The target's surface has one tryptophan on the patch studied here: a broad, greasy aromatic ring in a neighborhood rich in charge. Around it lie acidic side chains, a lysine, a pair of exposed leucines and a loop whose backbone is open to hydrogen bonding. A good binder has to satisfy all of these at once.

The target is a core-binding (CB) domain-containing protein from Bacteria, and the binder is a minibinder of 83 residues. Everything below, structures and binding outcomes alike, is computed; nothing has been measured.

Target sequence: MKPDDSWVNDWRYGLVPEKEREVSGHLLGVFQDFWRWAQLDQKSKTTRQRYGGALHALGGWAVEQIAEGKASEDVYQLLVEATSGGDGPLIHLDSEEWQRELDMVCRKLYQFLVSQS

Starting design: QTLAELKQEYRRLRRDMYQKYKAFAAEMEALAAEEDEEEEEEEEGGGGFRYSAAALAAMERFQRIKDDYERRAREIQRKIRQQ

The predicted pose of the binder on its target:
């Protein structure tokens, strides 16, 4: 599933609702730009599902980090920091396979993010 | 430290976190099994899920482990960006 407005509703934690909404909108925009940059509409259904799941999980993680005061509210900076090590943040503690897919997507996302600077 | 050394340090930290999570999950599963036969003594109509004191303590310990991991992971990522 590609990024759309419904993702913003999924990323609600209730800690700082106004900030969560603002950050979620910015994240969605970045993920939609990435989706276009990587030409994901032209990939197989399986590839689109893997990227969609990974980006959705990453977005939820990012909003939570910001809501908890653990990360920069600058979405671009947060994503660069989270992906610059060659893997993404550790999200899927119970599934190394899902984490490996997330890490792969994060490596591609990092290429996109650095291409925008 | 070199970029390769920093990336290796990050992978080691992550592997360690997986092991700590497995230990936590096993502890929680064991606690749940011990409490199954006593579930009927939970307050009825009080609403909501209740964790035992032991389960709450385990969750608090694991939260501190996660917080420590996140702090250390951020430091490594910061050093990588400085390369």
């Amino acid at each position: 599933m590609k990024p759309d407005d419904s993702w913003v509703n999924d990323w609600r934690y209730g800690l700082v609702p106004e900030k969560e909404r603002e950050v979620s909108g910015h994240l969605l925009g970045v993920f939609q730009d990435f989706w276009r940059w990587a030409q994901l509409d032209q990939k197989s259904k399986t590839t689109r599902q893997r990227y969609g799941g990974a980006l959705h999980a990453l977005g939820g993680w990012a909003v939570e980090q910001i809501a908890e005061g653990k990360a920069s509210e600058d979405v671009y900076q947060l994503l660069v920091e989270a992906t610059s090590g060659g893997d993404g943040p550790l999200i899927h503690l119970d599934s190394e396979e899902w984490q490996r897919e997330l890490d792969m997507v994060c490596r591609k996302l990092y290429q996109f993010l650095v291409s925008q600077s | 430290q070199t970029l390769a050394e920093l990336k290796q340090e990050y992978r080691r930290l992550r592997r360690d976190m997986y092991q700590k999570y497995k230990a936590f999950a096993a502890e929680m599963e064991a606690l749940a099994a011990e409490e199954d036969e006593e579930e009927e003594e939970e307050e009825e109509g009080g609403g909501g899920f209740r964790y035992s004191a032991a389960a709450l303590a385990a969750m608090e310990r694991f939260q501190r482990i996660k917080d420590d991991y996140e702090r250390r992971a951020r430091e490594i990522q910061r050093k990588i960006r400085q390369q």

The tryptophan is Trp61. Nearby are Gln65, Glu68 and Lys70, then Glu81 to Gly88, and the leucines Leu90 and Leu93. The binder meets them with two helices. On helix 1, Tyr10 and Arg14 face Asp87, while Met17, Tyr18 and Tyr21 cover the leucines. On helix 2, Asp67 and Glu70 pair with Lys70, and Arg74 hydrogen-bonds to Gln65. Every swap below is made in the binder, always starting from the best design so far.

## Mutant 1: E70N and Q77N

Once the E70N and Q77N variant is adopted, the binder is predicted to bind the target more tightly, and it becomes the best design so far. Glu70 gives up a salt bridge with the target's Lys70, and Asn70 only grazes Trp61 and Gln65. Gln77 has light contact with Glu81, Ala82 and Ser84. Asn77 instead hydrogen-bonds through its side chain to the backbone of Glu81, and through its own backbone to Ser84. The likely reason is that a short amide suits this polar stretch, though the two swaps are not separated.

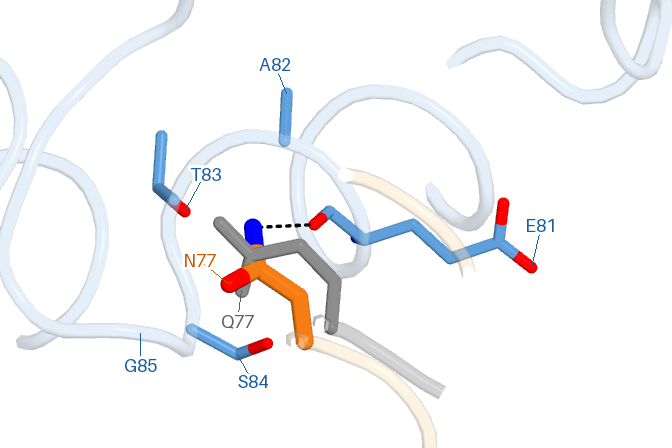
Q77N in close-up, with the old side chain gray, the new one orange, and the target's Glu81, Ala82, Thr83, Ser84 and Gly85 blue. Only one of the repeated predictions is pictured each time, with dashes for its possible hydrogen bonds; some don't hold up in repeat predictions, and the text doesn't count them.

## Mutant 2: Y18F and N77S

Here Y18F and N77S are examined together. Predicted binding is greatly diminished, so the best design so far stays. Before the swaps, Tyr18 lies against the target's Leu90, Leu93 and Glu96, and Asn77 holds the backbone of Glu81. Afterward the model finds no docked arrangement it trusts, so there are no new contacts to read. Phe18 is still large and aromatic. Serine's shorter side chain may be less able to replace asparagine's hydrogen bond, but the pair leaves that unproven.

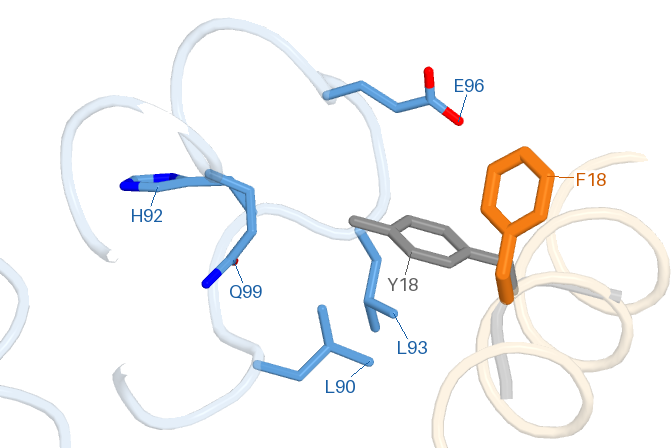
Y18F laid onto the earlier design's pose, near the target's Leu90, His92, Leu93, Glu96 and Gln99.

## Mutant 3: K66W and N70I

It is through K66W and N70I that the binder is modified, and its predicted affinity for the target falls steeply. The best design so far is kept. Lys66 only brushes Leu93, and Asn70 has a similarly light touch on Trp61 and Gln65. Neither looks like a major anchor, and the variant has no reliable pose to show what goes wrong. The contacts therefore don't explain the size of the loss.

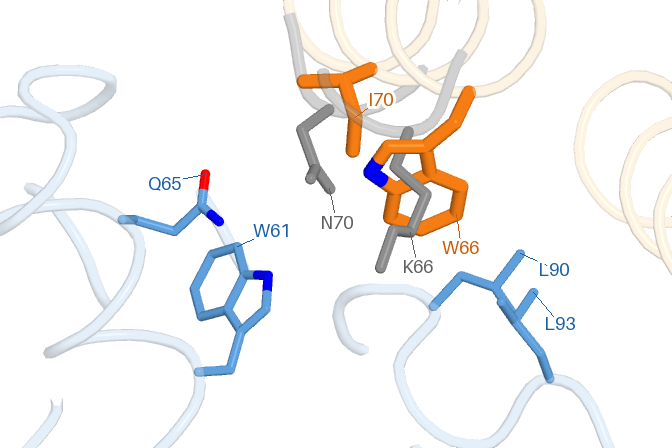
K66W and N70I in close-up, with the target's Trp61, Gln65, Leu90 and Leu93.

## Mutant 4: M17L and Y21E

Here's my read on M17L and Y21E: probably a loss in affinity, and a large one by prediction. The best design so far is unchanged. Met17 rests on the target's Leu90 and Leu93, while Tyr21 covers Leu93 and Asp94. M17L keeps a greasy side chain, whereas Y21E puts a negative charge beside the negative Asp94. That repulsion is a plausible cause, but the modelled complex is too uncertain to confirm it.

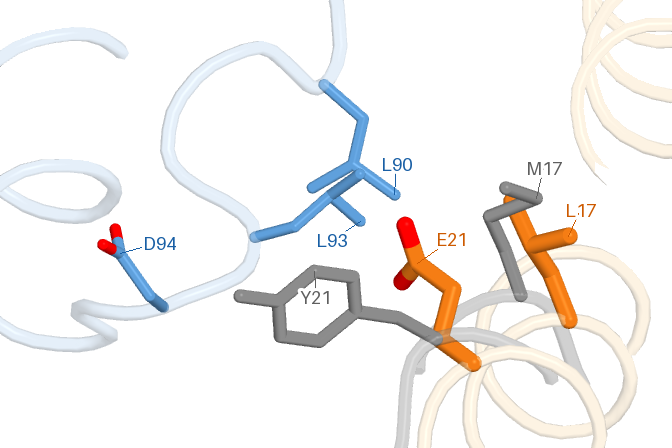
Y21E and M17L laid onto the earlier design's pose, beside the target's Leu90, Leu93 and Asp94.

## Mutant 5: R14L and R81K

Once the R14L and R81K variant is adopted, the binder is predicted to bind the target much more loosely, so it is set aside. Arg14 is a busy residue: it forms salt bridges with the target's Asp87 and Asp103, hydrogen-bonds to the backbone of Gly88 and touches Leu90. Arg81 lies along Val80, Glu81 and Ser84. No dependable pose emerges after the swaps. Leucine has no charge to offer two aspartates, which probably matters, though R81K comes along with it.

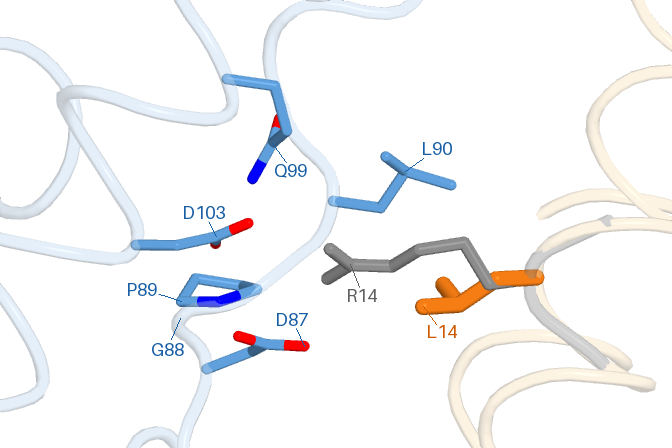
R14L laid onto the earlier design's pose, with the target's Asp87, Gly88, Pro89, Leu90, Gln99 and Asp103.

## Mutant 6: R74E and I80P

Here R74E and I80P are examined. Binding to the target is strongly diminished by them, according to the prediction, and the best design so far remains. Arg74 hydrogen-bonds to Gln65 and to the backbone of Lys70, and Ile80 sits against Gly85. What replaces those contacts is unknown, since the model is not sure of any pose. Proline commonly disrupts helices, and Ile80 is in helix 2, so I80P may contribute; R74E can't be judged separately.

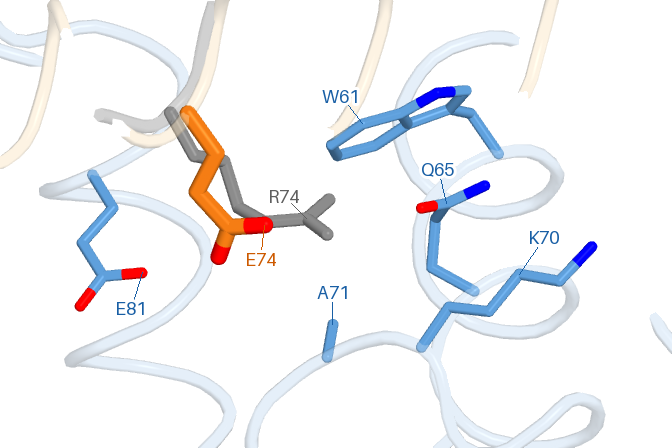
R74E laid onto the earlier design's pose, near the target's Trp61, Gln65, Lys70, Ala71 and Glu81.

## Mutant 7: Q63R and N70I

It is through Q63R and N70I that the binder is modified, and its predicted affinity for the target falls a long way. The swaps are not carried forward. Gln63 makes slight contact with the target's Lys70, and Asn70 lightly meets Trp61 and Gln65. Once again there is no trustworthy complex to compare. N70I also appears in mutant 3, so it is a shared suspect, perhaps because isoleucine can't offer the polar group that asparagine does. Q63R remains a possible culprit too.

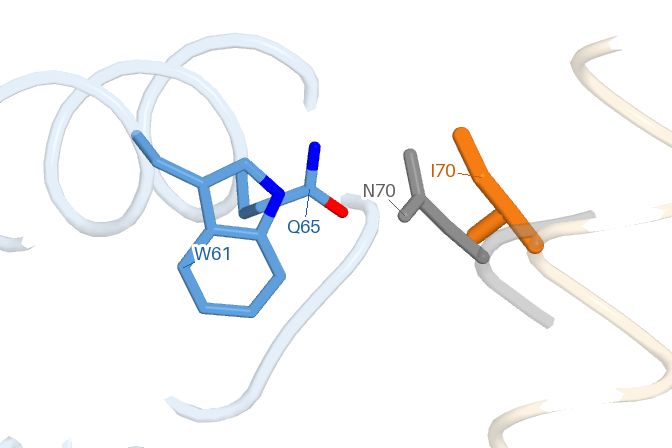
N70I in close-up, with the target's Trp61 and Gln65.

## Mutant 8: A25K and Q63K

Here's my read on A25K and Q63K: probably a gain in affinity, as the prediction has it. This mutant becomes the best design so far. Residue 25 has no steady contact with the target before or after. Lys63, by contrast, forms a salt bridge with Glu68, although it also sits near the like-charged Lys70. Elsewhere, Tyr21 gains a hydrogen bond to Asp94 and Arg78 a salt bridge with Glu81, while Met17 loses Leu93 and Tyr18 loses Glu96. The new opposite-charge pairing is a reasonable, unproven explanation.

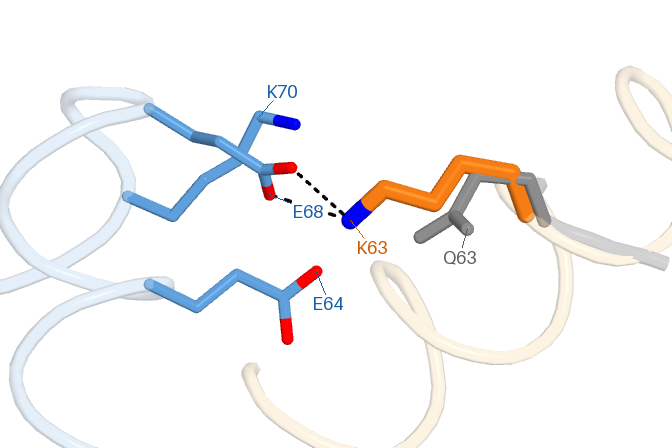
Q63K in close-up, with the target's Glu64, Glu68 and Lys70.

## Mutant 9: M17L, Y18L, Q19R and R74M

Once the M17L, Y18L, Q19R and R74M variant is adopted, the binder is predicted to bind the target more tightly, and all four swaps are carried forward. Leu17 touches both Leu90 and Leu93, where Met17 held only Leu90. Leu18 keeps both of Tyr18's leucine contacts, and residue 19 makes no steady contact either way. Met74 gives up Arg74's hydrogen bonds to Gln65 and the Lys70 backbone, and lies against Trp61 instead. Greasy side chains meeting greasy partners probably help, but no single swap can claim the gain.

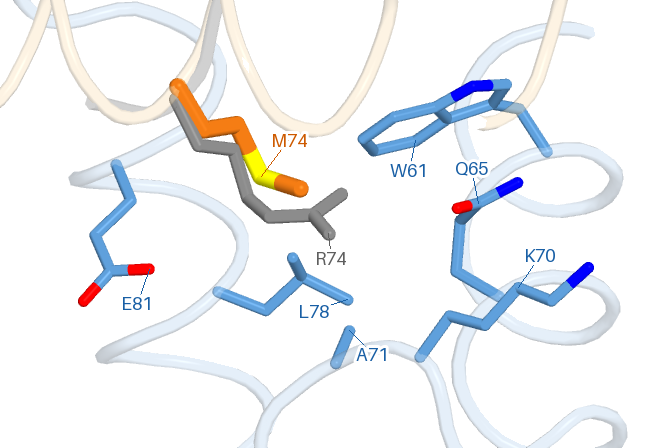
R74M in close-up, with the target's Trp61, Gln65, Lys70, Ala71, Leu78 and Glu81.

## Mutant 10: Y21H and N77H

Here Y21H and N77H are examined. Predicted binding to the target is severely diminished by them, and the best design so far holds its place. His21 still reaches Leu93 but loses Tyr21's contacts with Asp94, including the hydrogen bond. His77 keeps a hydrogen bond to the backbone of Glu81 and touches Gly85, but loses the links to Ala82 and Ser84. Arg14 also drops its bond to the Gly88 backbone. Fewer polar contacts at both sites may explain the loss, without showing which swap costs more.

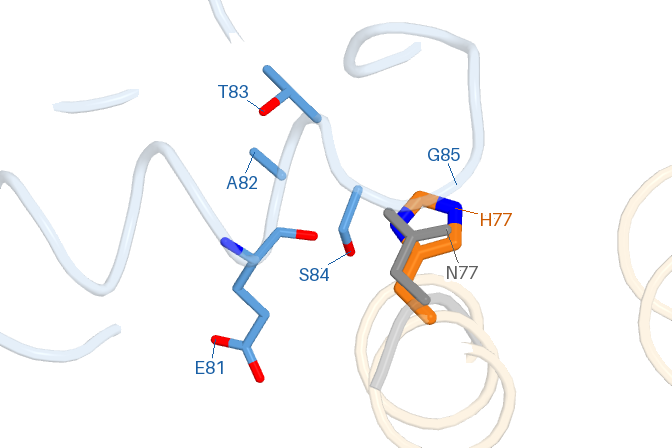
N77H in close-up, with the target's Glu81, Ala82, Thr83, Ser84 and Gly85.

## Mutant 11: Y69V and M74W

It is through Y69V and M74W that the binder is modified, and its predicted affinity for the target holds steady. With no clear gain, the best design so far stays. Val69 loses Tyr69's contact with Leu90. Trp74 keeps Trp61 and adds Ala71, Leu78, Glu81 and Ala82, plus a hydrogen bond to Gln65. Meanwhile Arg14 loses its salt bridge with Asp87, and Lys63 loses the one with Glu68. The larger aromatic surface may be offset by these losses.

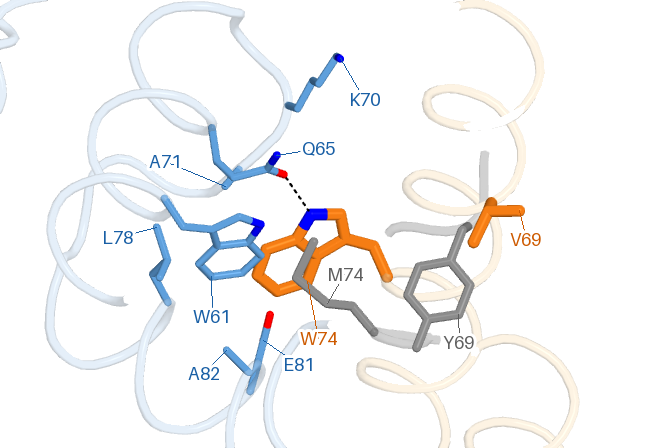
M74W and Y69V in close-up, with the target's Trp61, Gln65, Lys70, Ala71, Leu78, Glu81 and Ala82.

## Mutant 12: L17I and D67E

Here's my read on L17I and D67E: probably a loss in predicted affinity, plain but not among the largest. The best design so far stands. Ile17 keeps Leu90 but loses Leu93, and Leu18 loses Leu93 as well. Glu67 retains Asp67's salt bridge with Lys70, along with its awkward closeness to the like-charged Glu68. The thinner greasy contact at Leu93 is the likelier explanation, since the charge pairing looks unchanged.

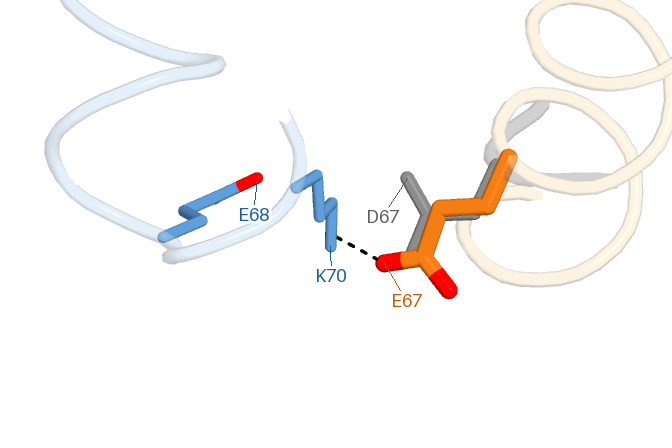
D67E in close-up, with the target's Glu68 and Lys70.

## Mutant 13: L18M and D67N

Once the L18M and D67N variant is adopted, the binder is predicted to bind the target more loosely, so neither swap is kept. Met18 still covers both Leu90 and Leu93. Asn67, however, only skims Glu68 and Lys70, and Asp67's salt bridge with Lys70 is gone. Leu17 also loses Leu93, and Asn77 its bond to the Ala82 backbone. Removing a negative charge that faces a lysine is a sensible suspect, though L18M isn't cleared.

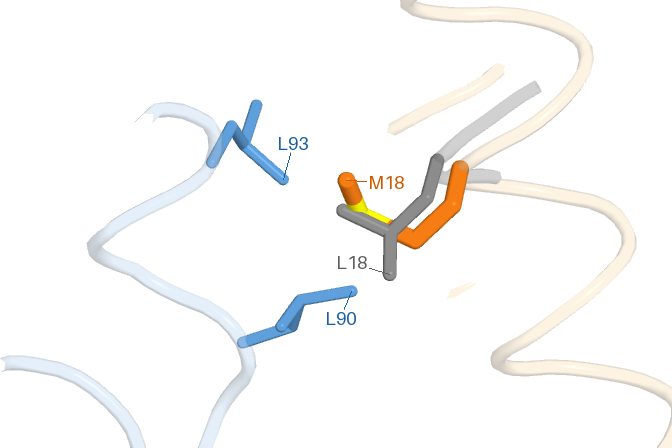
L18M in close-up, with the target's Leu90 and Leu93.

## Mutant 14: Y10H, L17I, I80R and R81F

Here Y10H, L17I, I80R and R81F are examined. Binding to the target is greatly diminished by them, the model predicts, and the best design so far continues. His10 loses Tyr10's contact with Asp87 and its hydrogen bond to the Gly88 backbone. Ile17 again gives up Leu93. The other two swaps add contacts: Arg80 hydrogen-bonds to the backbone of Gly85, and Phe81 reaches Tyr110 while keeping Val80 and Ser84. The losses on helix 1 probably outweigh these additions, but four swaps together obscure the blame.

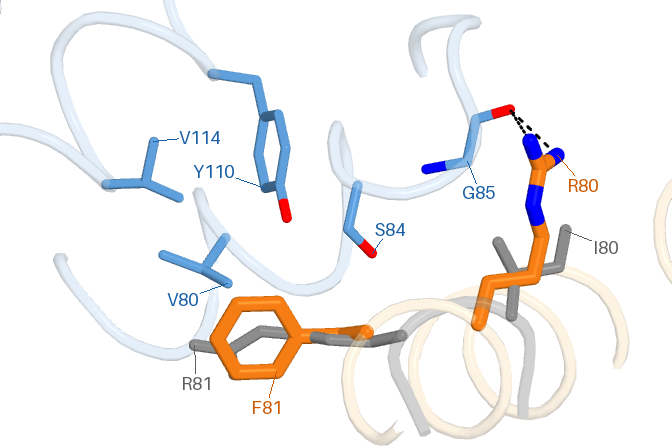
R81F and I80R in close-up, with the target's Val80, Ser84, Gly85, Tyr110 and Val114.

## Mutant 15: Y21L and K66R

It is through Y21L and K66R that the binder is modified, and its predicted affinity for the target falls sharply. It is not adopted. Leu21 has only faint contact with Leu93 and loses Asp94 entirely, while Arg66 gains both Leu90 and Leu93. The whole binder also shifts: Arg14 and Leu17 each lose a leucine contact, and Lys25 pairs with Glu96. Leucine can't make tyrosine's hydrogen bond to Asp94, which may be part of the cost, but the shift blurs any simple account.

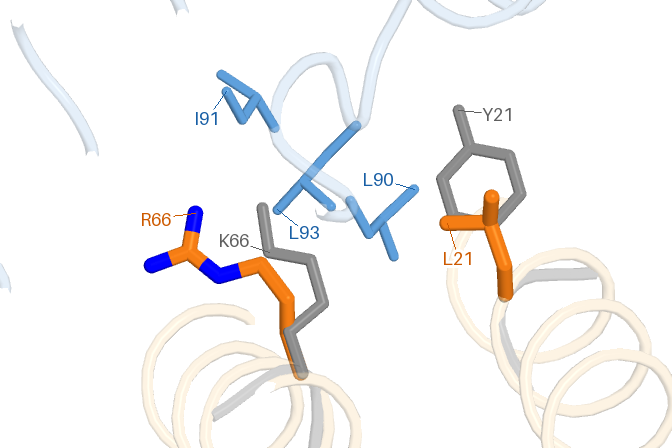
Y21L and K66R, with the old binder laid onto the new pose, near the target's Leu90, Ile91 and Leu93.

## Mutant 16: R14Q and D67A

Here's my read on R14Q and D67A: probably a loss in affinity, a plain one by prediction. The best design so far is retained. Gln14 keeps Leu90 but loses the salt bridges with Asp87 and Asp103 and the hydrogen bond to the Gly88 backbone. Ala67 barely reaches Lys70, so that salt bridge goes too. Both swaps remove a charge that faces an opposite one, which likely accounts for the loss, in shares that can't be divided.

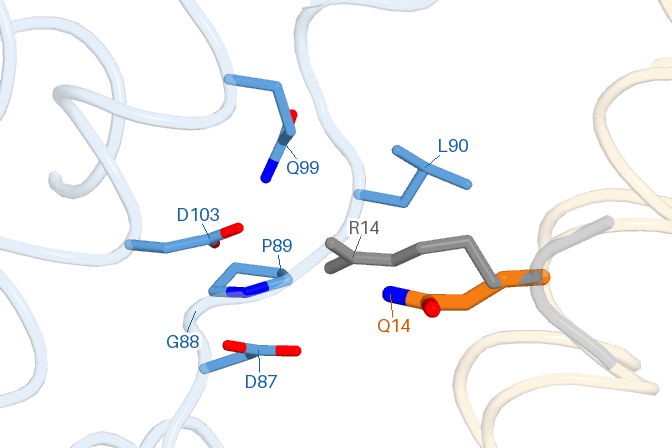
R14Q in close-up, with the target's Asp87, Gly88, Pro89, Leu90, Gln99 and Asp103.

## Mutant 17: R14Q and Y21H

Once the R14Q and Y21H variant is adopted, the binder is predicted to bind the target far more loosely, and the best design so far is kept. At stake are Arg14's salt bridges with Asp87 and Asp103, and Tyr21's contacts with Leu93 and Asp94. The model offers no pose worth reading. R14Q is shared with mutant 16, whose loss is smaller, so Y21H may well add to the damage here.

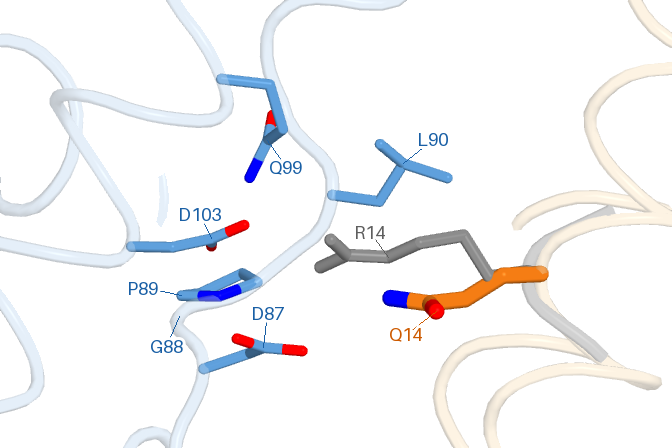
R14Q laid onto the earlier design's pose, with the target's Asp87, Gly88, Pro89, Leu90, Gln99 and Asp103.

## Mutant 18: Y21F, D67E, Y69L and R78K

Here Y21F, D67E, Y69L and R78K are examined. Predicted binding to the target is much diminished by them, and the best design so far is unchanged. Phe21 still covers Leu93 and Asp94 but lacks the hydrogen bond to Asp94. Glu67 keeps its salt bridge with Lys70. Leu69 loses Leu90, and Lys78 touches Glu81 without the salt bridge Arg78 had. Lost polar pairing is a fair inference, spread over too many swaps to assign.

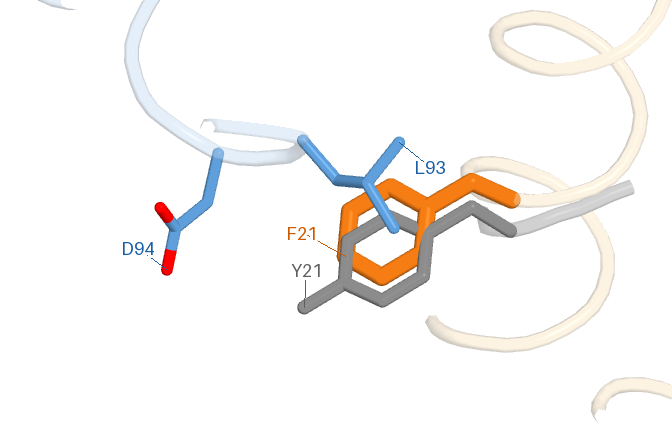
Y21F in close-up, with the target's Leu93 and Asp94.

## What this target wants from a binder

The overall best is mutant 9, which carries E70N, Q77N, A25K, Q63K, M17L, Y18L, Q19R and R74M. It is predicted to bind far better than the starting design.

Final design: QTLAELKQEYRRLRRDLLRKYKAFKAEMEALAAEEDEEEEEEEEGGGGFRYSAAALAAMERFKRIKDDYNRRAMEINRKIRQQ

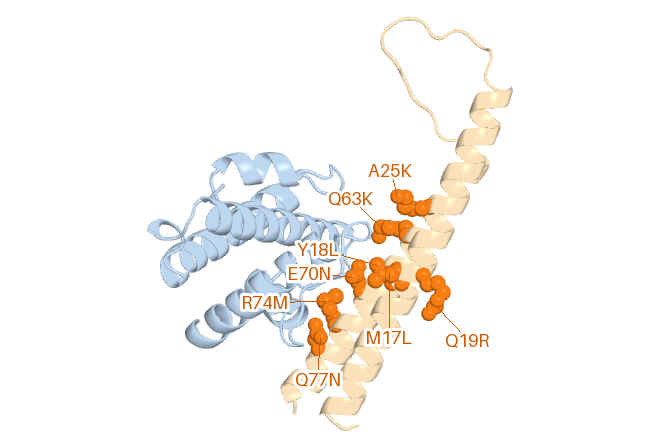
The whole final complex, with the target pale blue, the binder pale orange, and the side chains that differ from the start shown as orange spheres.

On helix 1, the predictions favor a positive charge at 14, facing Asp87 and Asp103; leucine and glutamine appear only in losing mutants. They favor tyrosine at 21, able to cover Leu93 and hydrogen-bond to Asp94. Glutamate, histidine, leucine and phenylalanine there all accompany large losses, though never alone. Positions 17 and 18 want greasy contact with Leu90 and Leu93. Leucine serves at both, while isoleucine at 17 loses Leu93 each time a pose can be read. Tyr10 is worth keeping for Asp87 and Gly88, on the thinner evidence of one crowded mutant.

On helix 2, lysine at 63 suits Glu68, and aspartate at 67 suits Lys70. Losing the charge at 67 goes with weaker predicted binding; glutamate keeps the contact, so its part in the losses is unclear. Position 74 wants a side chain that can lie on Trp61: methionine does, and tryptophan does about as well in its one test. Asparagine fits 77, where serine and histidine both accompany large losses. At 70, asparagine is safer than isoleucine, which fails in two different pairings.

The predictions also advise against proline at 80 and against adding negative charge near Asp94. Arg78 and Arg81 are best left alone for now, since their replacements appear only in losing mutants, always with other swaps. Extra contacts are no guarantee either: mutants 11, 14 and 15 all gain some without a predicted improvement.